A binder for this site on a phage protein faces a chemically mixed surface. Basic and acidic side chains lie close together among hydroxyl groups, valines and aromatic rings, many of them on loops. Covering such a surface means displacing water from polar groups and offering them suitable partners in return.

The target sequence: MTNTIDIVYIGDKPVKRDTVTNSRLLFPQHEAVPVEKAIALQLLEYPTVWRRAEDLPAILQARKDAEDAARRAAEQQAAEEAARRAEADMRAGDIDLGKMTSVQLRTLVESEDLGITQAPQEKVDEFRRRVRDALRAKLGNA

The starting design, an 86-residue minibinder: SKAARRLARKLIRKLKGIKSPKQKKRVRKLARFLEKNGLDLDELDEDQVDAIASSIREIFSWYDEDEELYGSDYAEAAQQIIKRLA

Predicted complex (target, then binder):
């Protein structure tokens, strides 16, 4: 029969006082503290703050996984938004290539000395994108 | 939120001893954490607001006046208050 439960503080403070029963106990972050059972059961009613010490490894792993997933989701969303903007955006510097004909694109390639030509099977939209990318690279707007 | 700001104003008026900007900030932040922890701030009656104020007075007395309170402190305080209302 045990009269103590090992309790851990899982909040964001370096040291947490027992602010539930005011027992003067101190809980350094993520360190197990043996706590009298009656007090421990009251602390455990607040599982965002105190948990059983045996549960700590699983809690920390779940937090890390959730943080990693949130970061990956935010990065994926940002990449998708950037890709959509980049694909739809036909500007290079102050030049909007979006409405240019093949003739205008070839003239721009020559006048800017971009060193590319339209391939035999290349559609105008494909060539426009290559001209955009080449001009952006020349201007430093990649 | 608007509801949390309204509650915080009511609580500050009811808590006669809260005069410093820091103490007022604690009350405002706690109101946001009450909402975050599931309390429907728009459904509170006057008796419940009075109970919340009384709980705040007691709970904040357990912290030193100049002590920095972290998000987990506010979450704990909010959960204690919600439990007392139940």
């Amino acid at each position: 029969m045990t009269n103590t439960i090992d309790i851990v503080y899982i909040g964001d403070k370096p040291v947490k006082r027992d602010t539930v029963t005011n027992s003067r106990l101190l809980f350094p972050q993520h360190e197990a503290v043996p706590v009298e059972k009656a007090i421990a059961l009251q602390l455990l009613e607040y599982p965002t703050v105190w948990r059983r010490a045996e549960d700590l490894p699983a809690i920390l792993q779940a937090r890390k996984d959730a943080e990693d997933a949130a970061r990956r989701a935010a990065e994926q969303q940002a990449a998708e938004e950037a890709a959509r903007r980049a694909e739809a955006d036909m500007r290079a510097g102050d030049i909007d290539l979006g409405k240019m004909t093949s003739v205008q694109l070839r003239t721009l390639v020559e006048s800017e000395d971009l060193g590319i030509t339209q391939a035999p099977q290349e559609k105008v939209d494909e060539f426009r994108r290559r001209v955009r990318d080449a001009l952006r690279a020349k201007l430093g707007n990649a | 939120s608007k509801a949390a700001r309204r509650l915080a104003r009511k609580l500050i008026r009811k808590l006669k001893g809260i005069k410093s900007p820091k103490q007022k900030k604690r009350v405002r932040k706690l109101a946001r954490f009450l909402e975050k922890n599931g309390l429907d701030l728009d459904e509170l009656d006057e008796d419940q607001v009075d109970a919340i104020a009384s709980s705040i007075r007691e709970i904040f007395s357990w912290y030193d006046e100049d002590e920095e309170l972290y998000g987990s402190d506010y979450a704990e305080a909010a959960q204690q208050i919600i439990k007392r209302l139940a």

All structures and binding changes here are computed predictions, and none has been measured. Each variant mutates the parent sequence, meaning the best binder so far. The starting binder meets the target with the end of helix 3, the following loop and helix 4.

## Variant 1: positions 68 and 83

Grafting p.Glu68Trp + p.Lys83Asp onto the parent sequence is predicted to loosen its grip on the target. Loop residue Glu68 only grazes the target's Lys13, while Lys83 on helix 4 forms a salt bridge with the target's Glu45. Aspartate could turn that attraction into repulsion, but the variant cannot be placed reliably, and either mutation could be responsible.

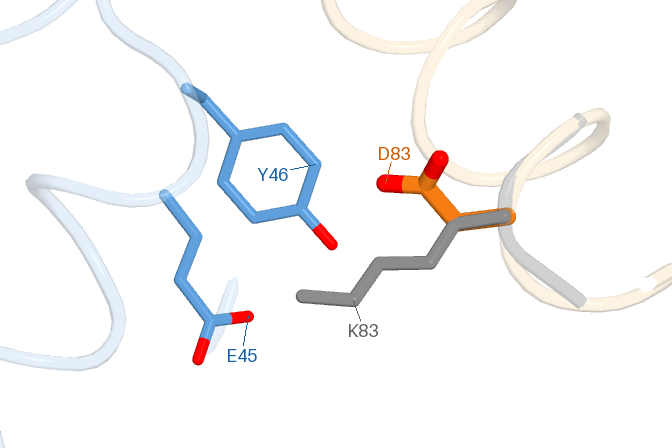
The p.Lys83Asp mutation is laid onto the parent's pose, with the old side chain gray, the new one orange, and target Glu45 and Tyr46 blue. In every panel, a dashed line is a polar contact in that particular model; the text counts only contacts that most of the models share.

## Variant 2: position 62

Against the target, the p.Trp62Phe variant is predicted to perform about on par with the parent sequence. Trp62, on helix 3, rests against target Thr19 and Val20 and hydrogen-bonds through its backbone to target Arg17. A smaller ring may serve as well, though no dependable model of the complex confirms it. The parent keeps tryptophan.

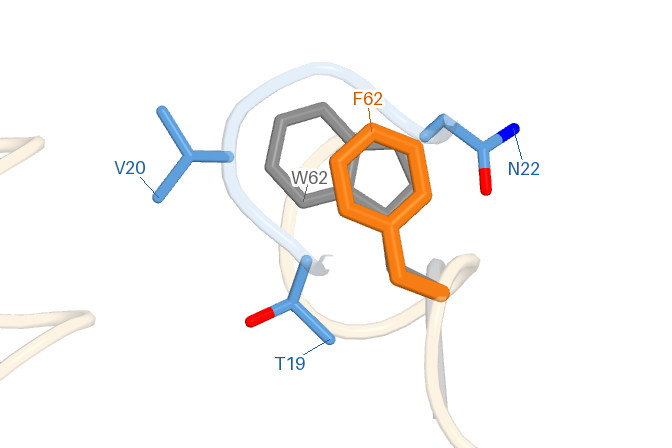
The p.Trp62Phe mutation appears with target Thr19, Val20 and Asn22.

## Variant 3: position 70

The p.Tyr70Ala mutation weakens predicted binding. In the binder's loop, Tyr70 lies against target Asp12 and Lys13. The new binding geometry is uncertain, but alanine's methyl group probably cannot cover the same surface.

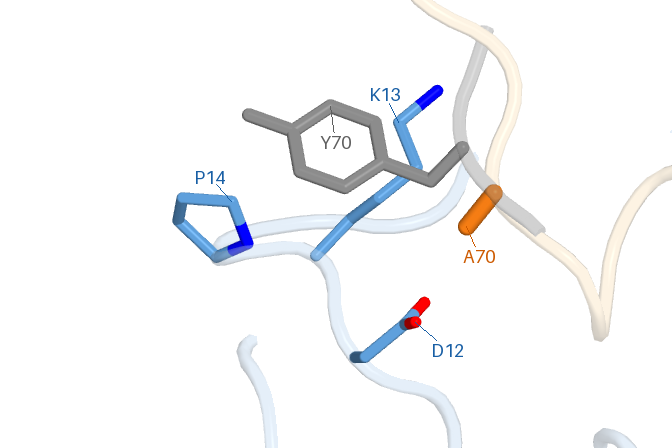
The p.Tyr70Ala mutation appears with target Asp12, Lys13 and Pro14.

## Variant 4: position 63

Introducing p.Tyr63Phe loosens the binder's modelled grip. Loop residue Tyr63 hydrogen-bonds to target Lys16 and leans on target Thr19. Phenylalanine lacks only the hydroxyl, which suggests that this polar group matters, although the variant has no reliable bound structure.

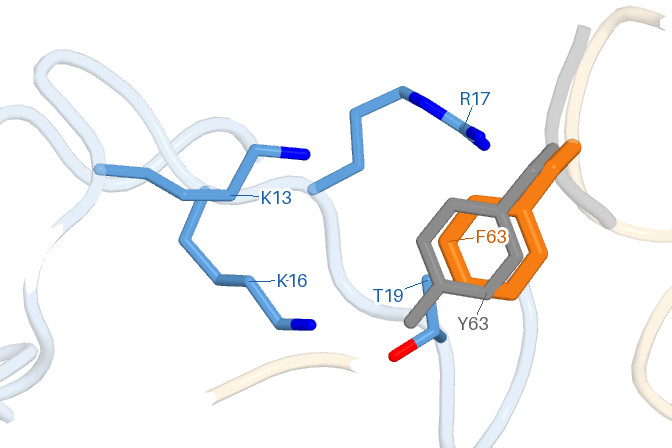
The p.Tyr63Phe mutation appears with target Lys13, Lys16, Arg17 and Thr19.

## Variant 5: positions 67, 70 and 76

The p.Glu67Leu + p.Tyr70Trp + p.Glu76Tyr variant is computed to perform worse than the parent sequence. Loop residue Glu67 forms salt bridges with target Lys13 and Arg17. On helix 4, Glu76 pairs with target Lys16, hydrogen-bonds to target Thr19 and touches target Val49 and Trp50. Removing both acids plausibly hurts, as might the larger ring at 70, but the new contacts are unresolved.

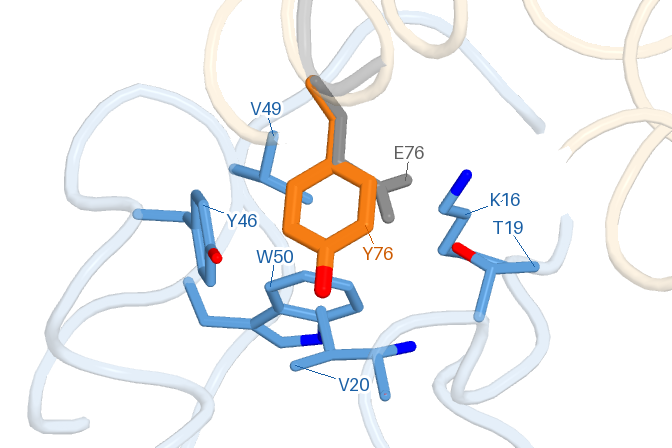
The p.Glu76Tyr mutation is laid onto the parent's pose beside target Lys16, Thr19, Val20, Tyr46, Val49 and Trp50.

## Variant 6: position 76

On its own, p.Glu76Arg is expected to weaken binding. It puts a longer, positive side chain where glutamate pairs with target Lys16. Repulsion or crowding is a reasonable inference, though no clear binding mode emerges.

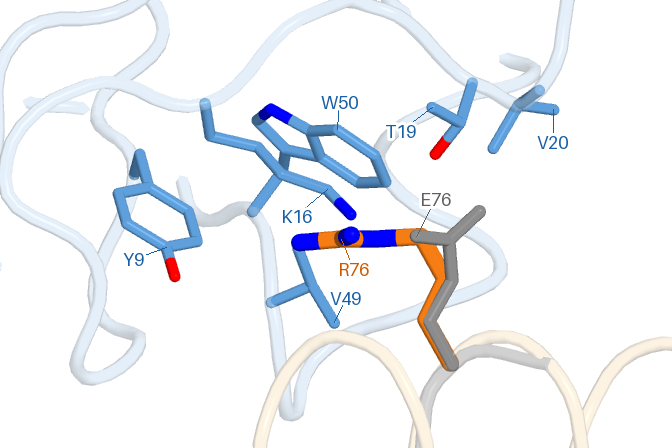
The p.Glu76Arg mutation is laid onto the parent's pose beside target Tyr9, Lys16, Thr19, Val20, Val49 and Trp50.

## Variant 7: positions 44, 72 and 76

Adding p.Leu44Asp + p.Ser72Ala + p.Glu76Leu to the parent sequence loosens its predicted grip. The binder's Leu44, in a loop, has no lasting target contact, but Ser72 on helix 4 hydrogen-bonds to target Tyr9 and Asp12. Alanine removes that hydroxyl, and leucine removes the charge at 76. Either loss could matter, and the complex is too uncertain to say more.

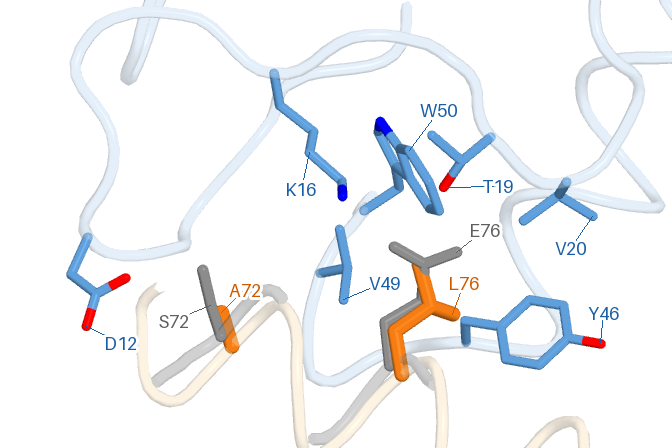
The p.Ser72Ala + p.Glu76Leu mutations appear with target residues including Asp12, Lys16, Thr19 and Trp50.

## Variant 8: positions 72 and 80

Against the target, p.Ser72Tyr + p.Gln80Thr is predicted to fare worse than the parent sequence. Gln80, on helix 4, hydrogen-bonds to the backbone of target Thr19 and lies against target Tyr46. Threonine may be too short to do this, while tyrosine at 72 may crowd target Gly11 and Asp12. Without a trustworthy structure, both remain guesses.

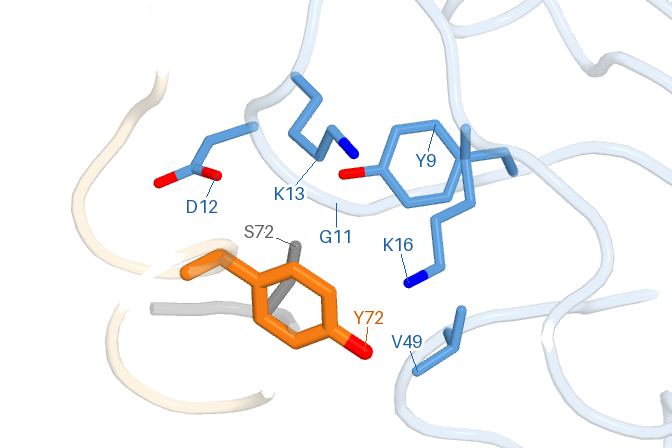
The p.Ser72Tyr mutation appears with target Tyr9, Gly11, Asp12, Lys13, Lys16 and Val49.

## Variant 9: positions 68, 79 and 83

Together, p.Glu68Trp + p.Gln79Val + p.Lys83His weaken computed binding. Gln79 on helix 4 touches target Tyr46 and hydrogen-bonds to target Thr48. Valine cannot make that bond, and mostly neutral histidine is a poor replacement for lysine opposite target Glu45. The binder's placement is unclear, and tryptophan at 68 may also contribute.

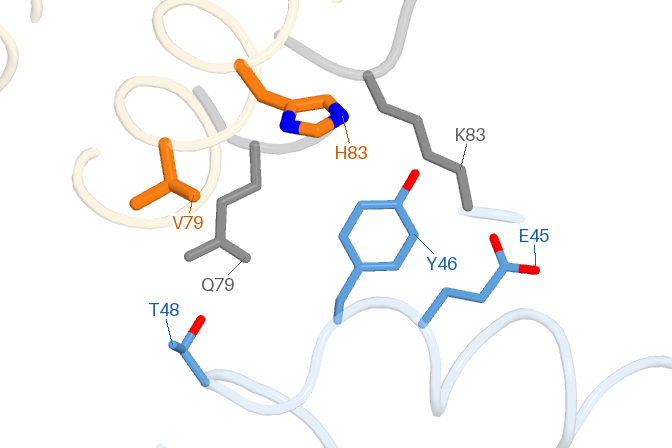
The p.Gln79Val + p.Lys83His mutations appear with target Glu45, Tyr46 and Thr48.

## Variant 10: positions 71 and 76

Grafting p.Gly71His + p.Glu76Asn onto the parent sequence is expected to loosen its hold. Gly71 opens helix 4, its backbone hydrogen-bonded to target Asp12. Histidine adds bulk there, while asparagine at 76 cannot form a salt bridge with target Lys16. The lost charge is a likely cost, though no firm structure supports this.

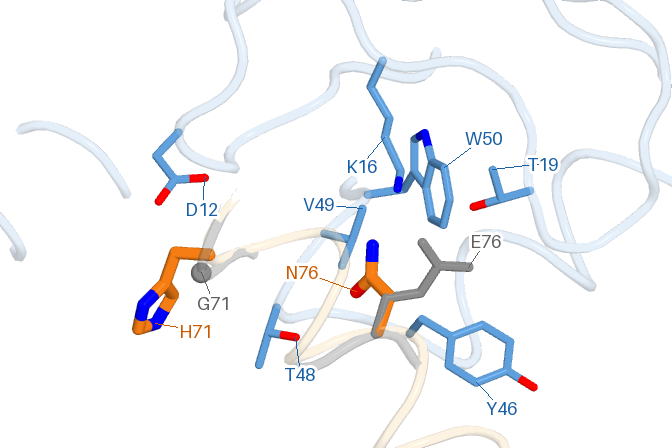
The p.Gly71His + p.Glu76Asn mutations are laid onto the parent's pose beside target residues including Asp12, Lys16 and Thr19.

## Variant 11: position 75

The p.Ala75Glu variant is predicted to perform far better than the parent sequence. Ala75 on helix 4 has no stable target contact, and glutamate merely brushes target Thr48. Elsewhere, the binder's Tyr63 gains a hydrogen bond to target Thr19, and its Glu76 loses contact with target Val49. These small shifts do not explain so large a gain, although an extra acid may suit the site's basic residues at longer range. The mutation is carried forward.

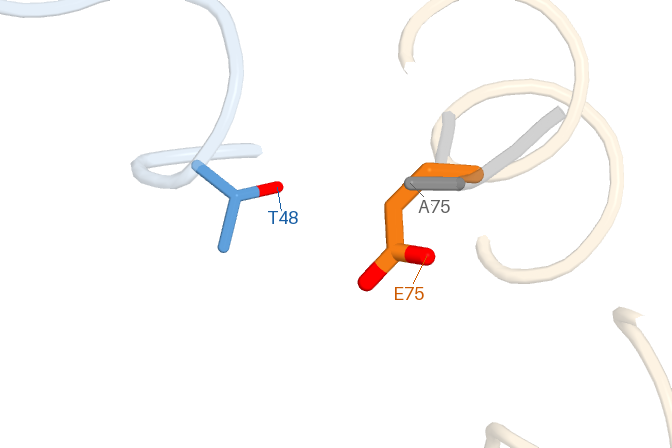
The p.Ala75Glu mutation appears with target Thr48.

## Variant 12: positions 51 and 72

The p.Ala51Ser + p.Ser72Asp pair strengthens predicted binding. Binder position 51, on helix 3, has no persistent target contact before or after. Asp72 keeps serine's hydrogen bonds to target Tyr9 and the backbone of target Asp12, and now also presses against Tyr9, though its charge sits close to that of Asp12.

The binder's Asp64 gains a salt bridge with target Arg17, while its Tyr70 leaves target Pro14 and its Gly71 loses the bond to target Asp12. The gains apparently outweigh the costs, but neither mutation can be credited alone. Both join the parent sequence.

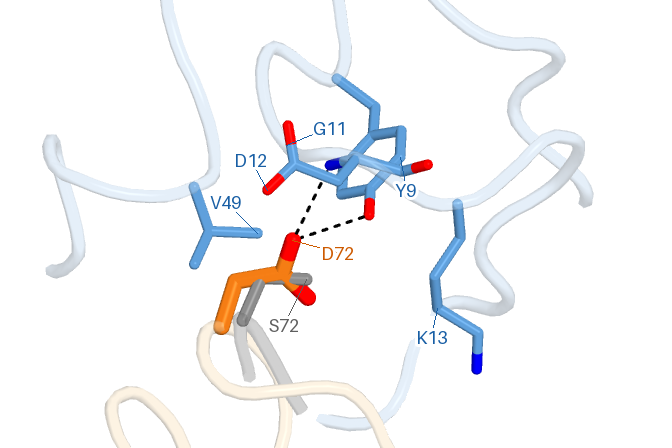
The p.Ser72Asp mutation appears with target Tyr9, Gly11, Asp12, Lys13 and Val49.

## Variant 13: positions 64, 67 and 70

Putting p.Asp64Glu + p.Glu67Asp + p.Tyr70Lys into the binder's loop loosens its modelled grip. At 64, the salt bridge with target Arg17 fades to a glancing contact. Asp67 still pairs with target Arg17 but loses Lys13, and Lys70 touches target Lys13 but no longer Asp12. The binder's Trp62 also loses its backbone bond to Arg17. Both acid swaps preserve charge, so reach may matter too.

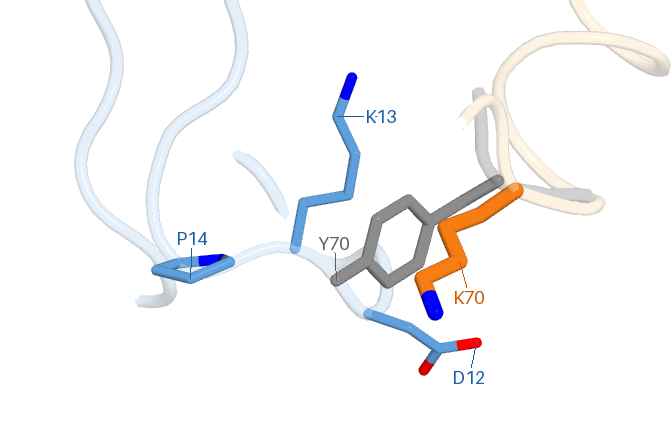
The p.Tyr70Lys mutation appears with target Asp12, Lys13 and Pro14.

## Variant 14: positions 67, 76 and 79

Against the target, p.Glu67Arg + p.Glu76Asp + p.Gln79Arg is computed to perform far worse than the parent sequence. Arg67 reverses the charge facing target Lys13 and Arg17. Asp76 shortens the acid that reaches target Lys16, Thr19 and Trp50, and Arg79 adds positive charge by target Tyr46. Repulsion and lost reach are plausible causes, but no convincing complex emerges.

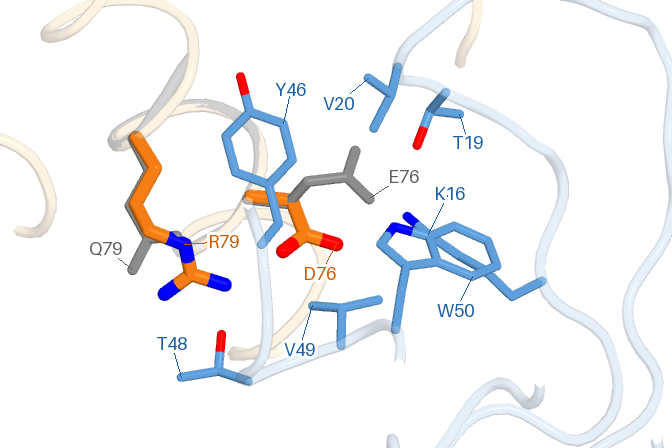
The p.Glu76Asp + p.Gln79Arg mutations are laid onto the parent's pose beside target residues including Lys16, Thr19, Tyr46 and Trp50.

## Variant 15: positions 62, 71 and 81

Combining p.Trp62Phe + p.Gly71Pro + p.Ile81Val is predicted to strengthen binding. Phe62 keeps the backbone bond to target Arg17 and the contacts with target Thr19 and Asn22, but gives up Val20. Positions 71 and 81, on helix 4, have no sustained target contact before or after. The binder's Asp64 loses its salt bridge with target Arg17, and its Glu76 stops packing against target Thr19 while keeping that hydrogen bond.

The contacts do not explain the gain. Proline may steady the start of the helix, but its effect is not isolated. All three mutations are carried forward.

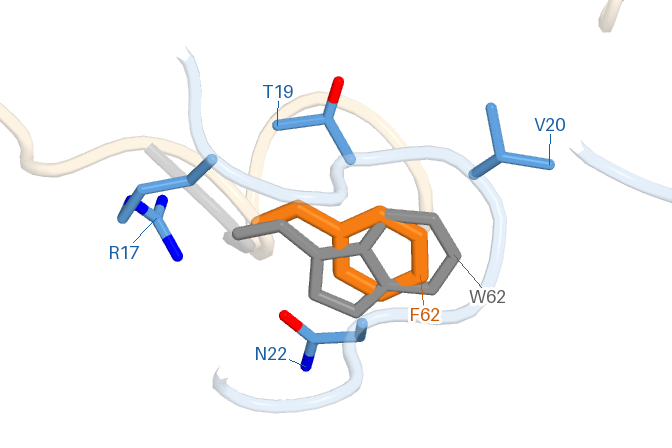
The p.Trp62Phe mutation appears with target Arg17, Thr19, Val20 and Asn22.

## Variant 16: positions 75, 76 and 79

Grafting p.Glu75Asp + p.Glu76Tyr + p.Gln79Asp onto the parent sequence greatly loosens its predicted grip. A bulky neutral ring replaces the partner of target Lys16, and shorter side chains replace those touching target Thr48 and Tyr46. The bound arrangement is uncertain, but the neighbouring acids seem unable to substitute for the binder's Glu76.

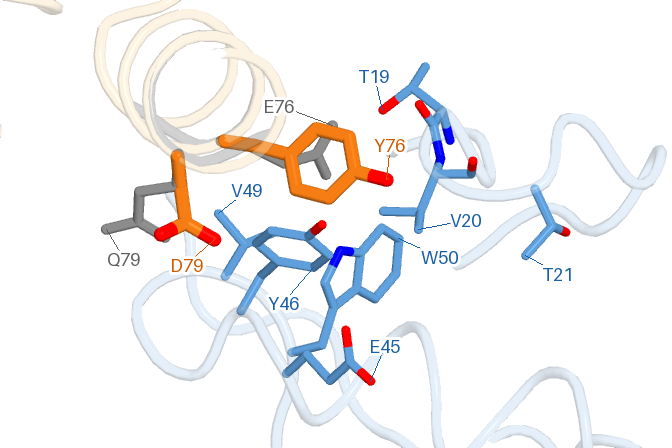
The p.Glu76Tyr + p.Gln79Asp mutations are laid onto the parent's pose beside target residues including Thr19, Glu45, Tyr46 and Trp50.

## Variant 17: positions 62, 76 and 79

The p.Phe62Tyr + p.Glu76Met + p.Gln79Asn variant is expected to perform far worse than the parent sequence. Tyr62 and Asn79 retain their predecessors' contacts. Met76 nestles among target Lys16, Thr19, Val20, Tyr46, Val49 and Trp50, but without glutamate's salt bridge and hydrogen bonds. The binder's Gln80 also loses target Val20 and its bond to the Thr19 backbone. Although three mutations are involved, this suggests that nonpolar packing cannot replace the polar network.

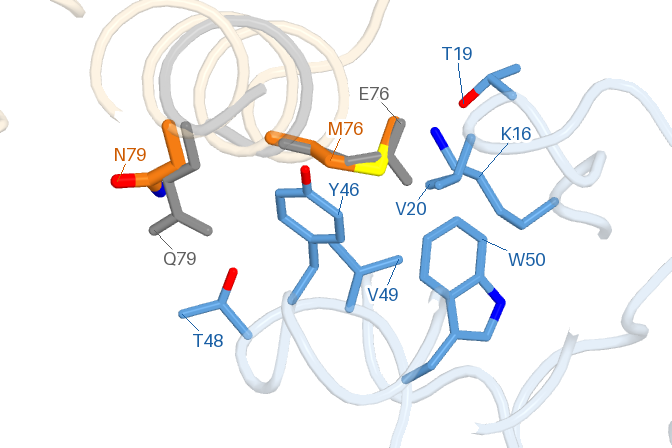
The p.Glu76Met + p.Gln79Asn mutations appear with target Lys16, Thr19, Val20, Tyr46, Thr48, Val49 and Trp50.

## Variant 18: positions 62, 72 and 75

Together, p.Phe62Ser + p.Asp72Ser + p.Glu75Asp weaken modelled binding. Ser62 trades packing against target Asn22 for a hydrogen bond, Ser72 recovers its original contacts, and the binder's Asp75 and Gln79 both bond to target Thr48. Its Tyr70 regains target Pro14. However, Glu76 loses target Tyr46, and Gln80 loses target Val20 and the Thr19 backbone. New hydrogen bonds often just replace bonds to water, so they may not repay these losses.

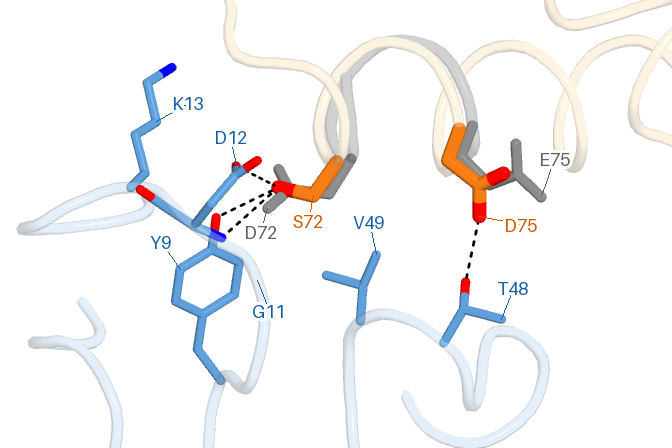
The p.Asp72Ser + p.Glu75Asp mutations appear with target Tyr9, Gly11, Asp12, Lys13, Thr48 and Val49.

## What this target wants

The best design is variant 15, which carries p.Ala51Ser + p.Trp62Phe + p.Gly71Pro + p.Ser72Asp + p.Ala75Glu + p.Ile81Val. It is predicted to bind far better than the start, with a confidently modelled interface.

Its sequence: SKAARRLARKLIRKLKGIKSPKQKKRVRKLARFLEKNGLDLDELDEDQVDSIASSIREIFSFYDEDEELYPDDYEEAAQQVIKRLA

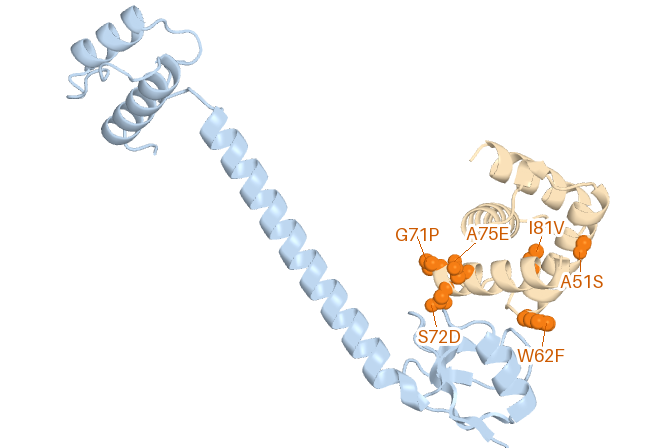
The whole final complex shows the target in pale blue and the binder in pale orange, with side chains that differ from the start as orange spheres.

The predictions favor binder acids facing the target's lysines: Glu67 at Lys13, Glu76 at Lys16 and Asp73 at both. Glu76 also hydrogen-bonds to target Thr19 and Trp50, and every variant replacing it fares worse, though only arginine is tested alone. Glutamate at 75 gives the one gain traceable to a single mutation, despite hardly touching the target.

Around these acids, the predictions favor tyrosines at binder positions 63 and 70 and an aromatic ring at 62. Asp72 against target Tyr9, and Pro71 beside it, are supported only in combinations. Further along helix 4, the favored design keeps Gln79 and Gln80 against target Tyr46, and Lys83 opposite target Glu45.

The predictions argue against positive charges facing the target's basic residues, shortening the acids at 67 and 76, trimming the loop tyrosines, and trading well-matched polar contacts for hydrophobic bulk.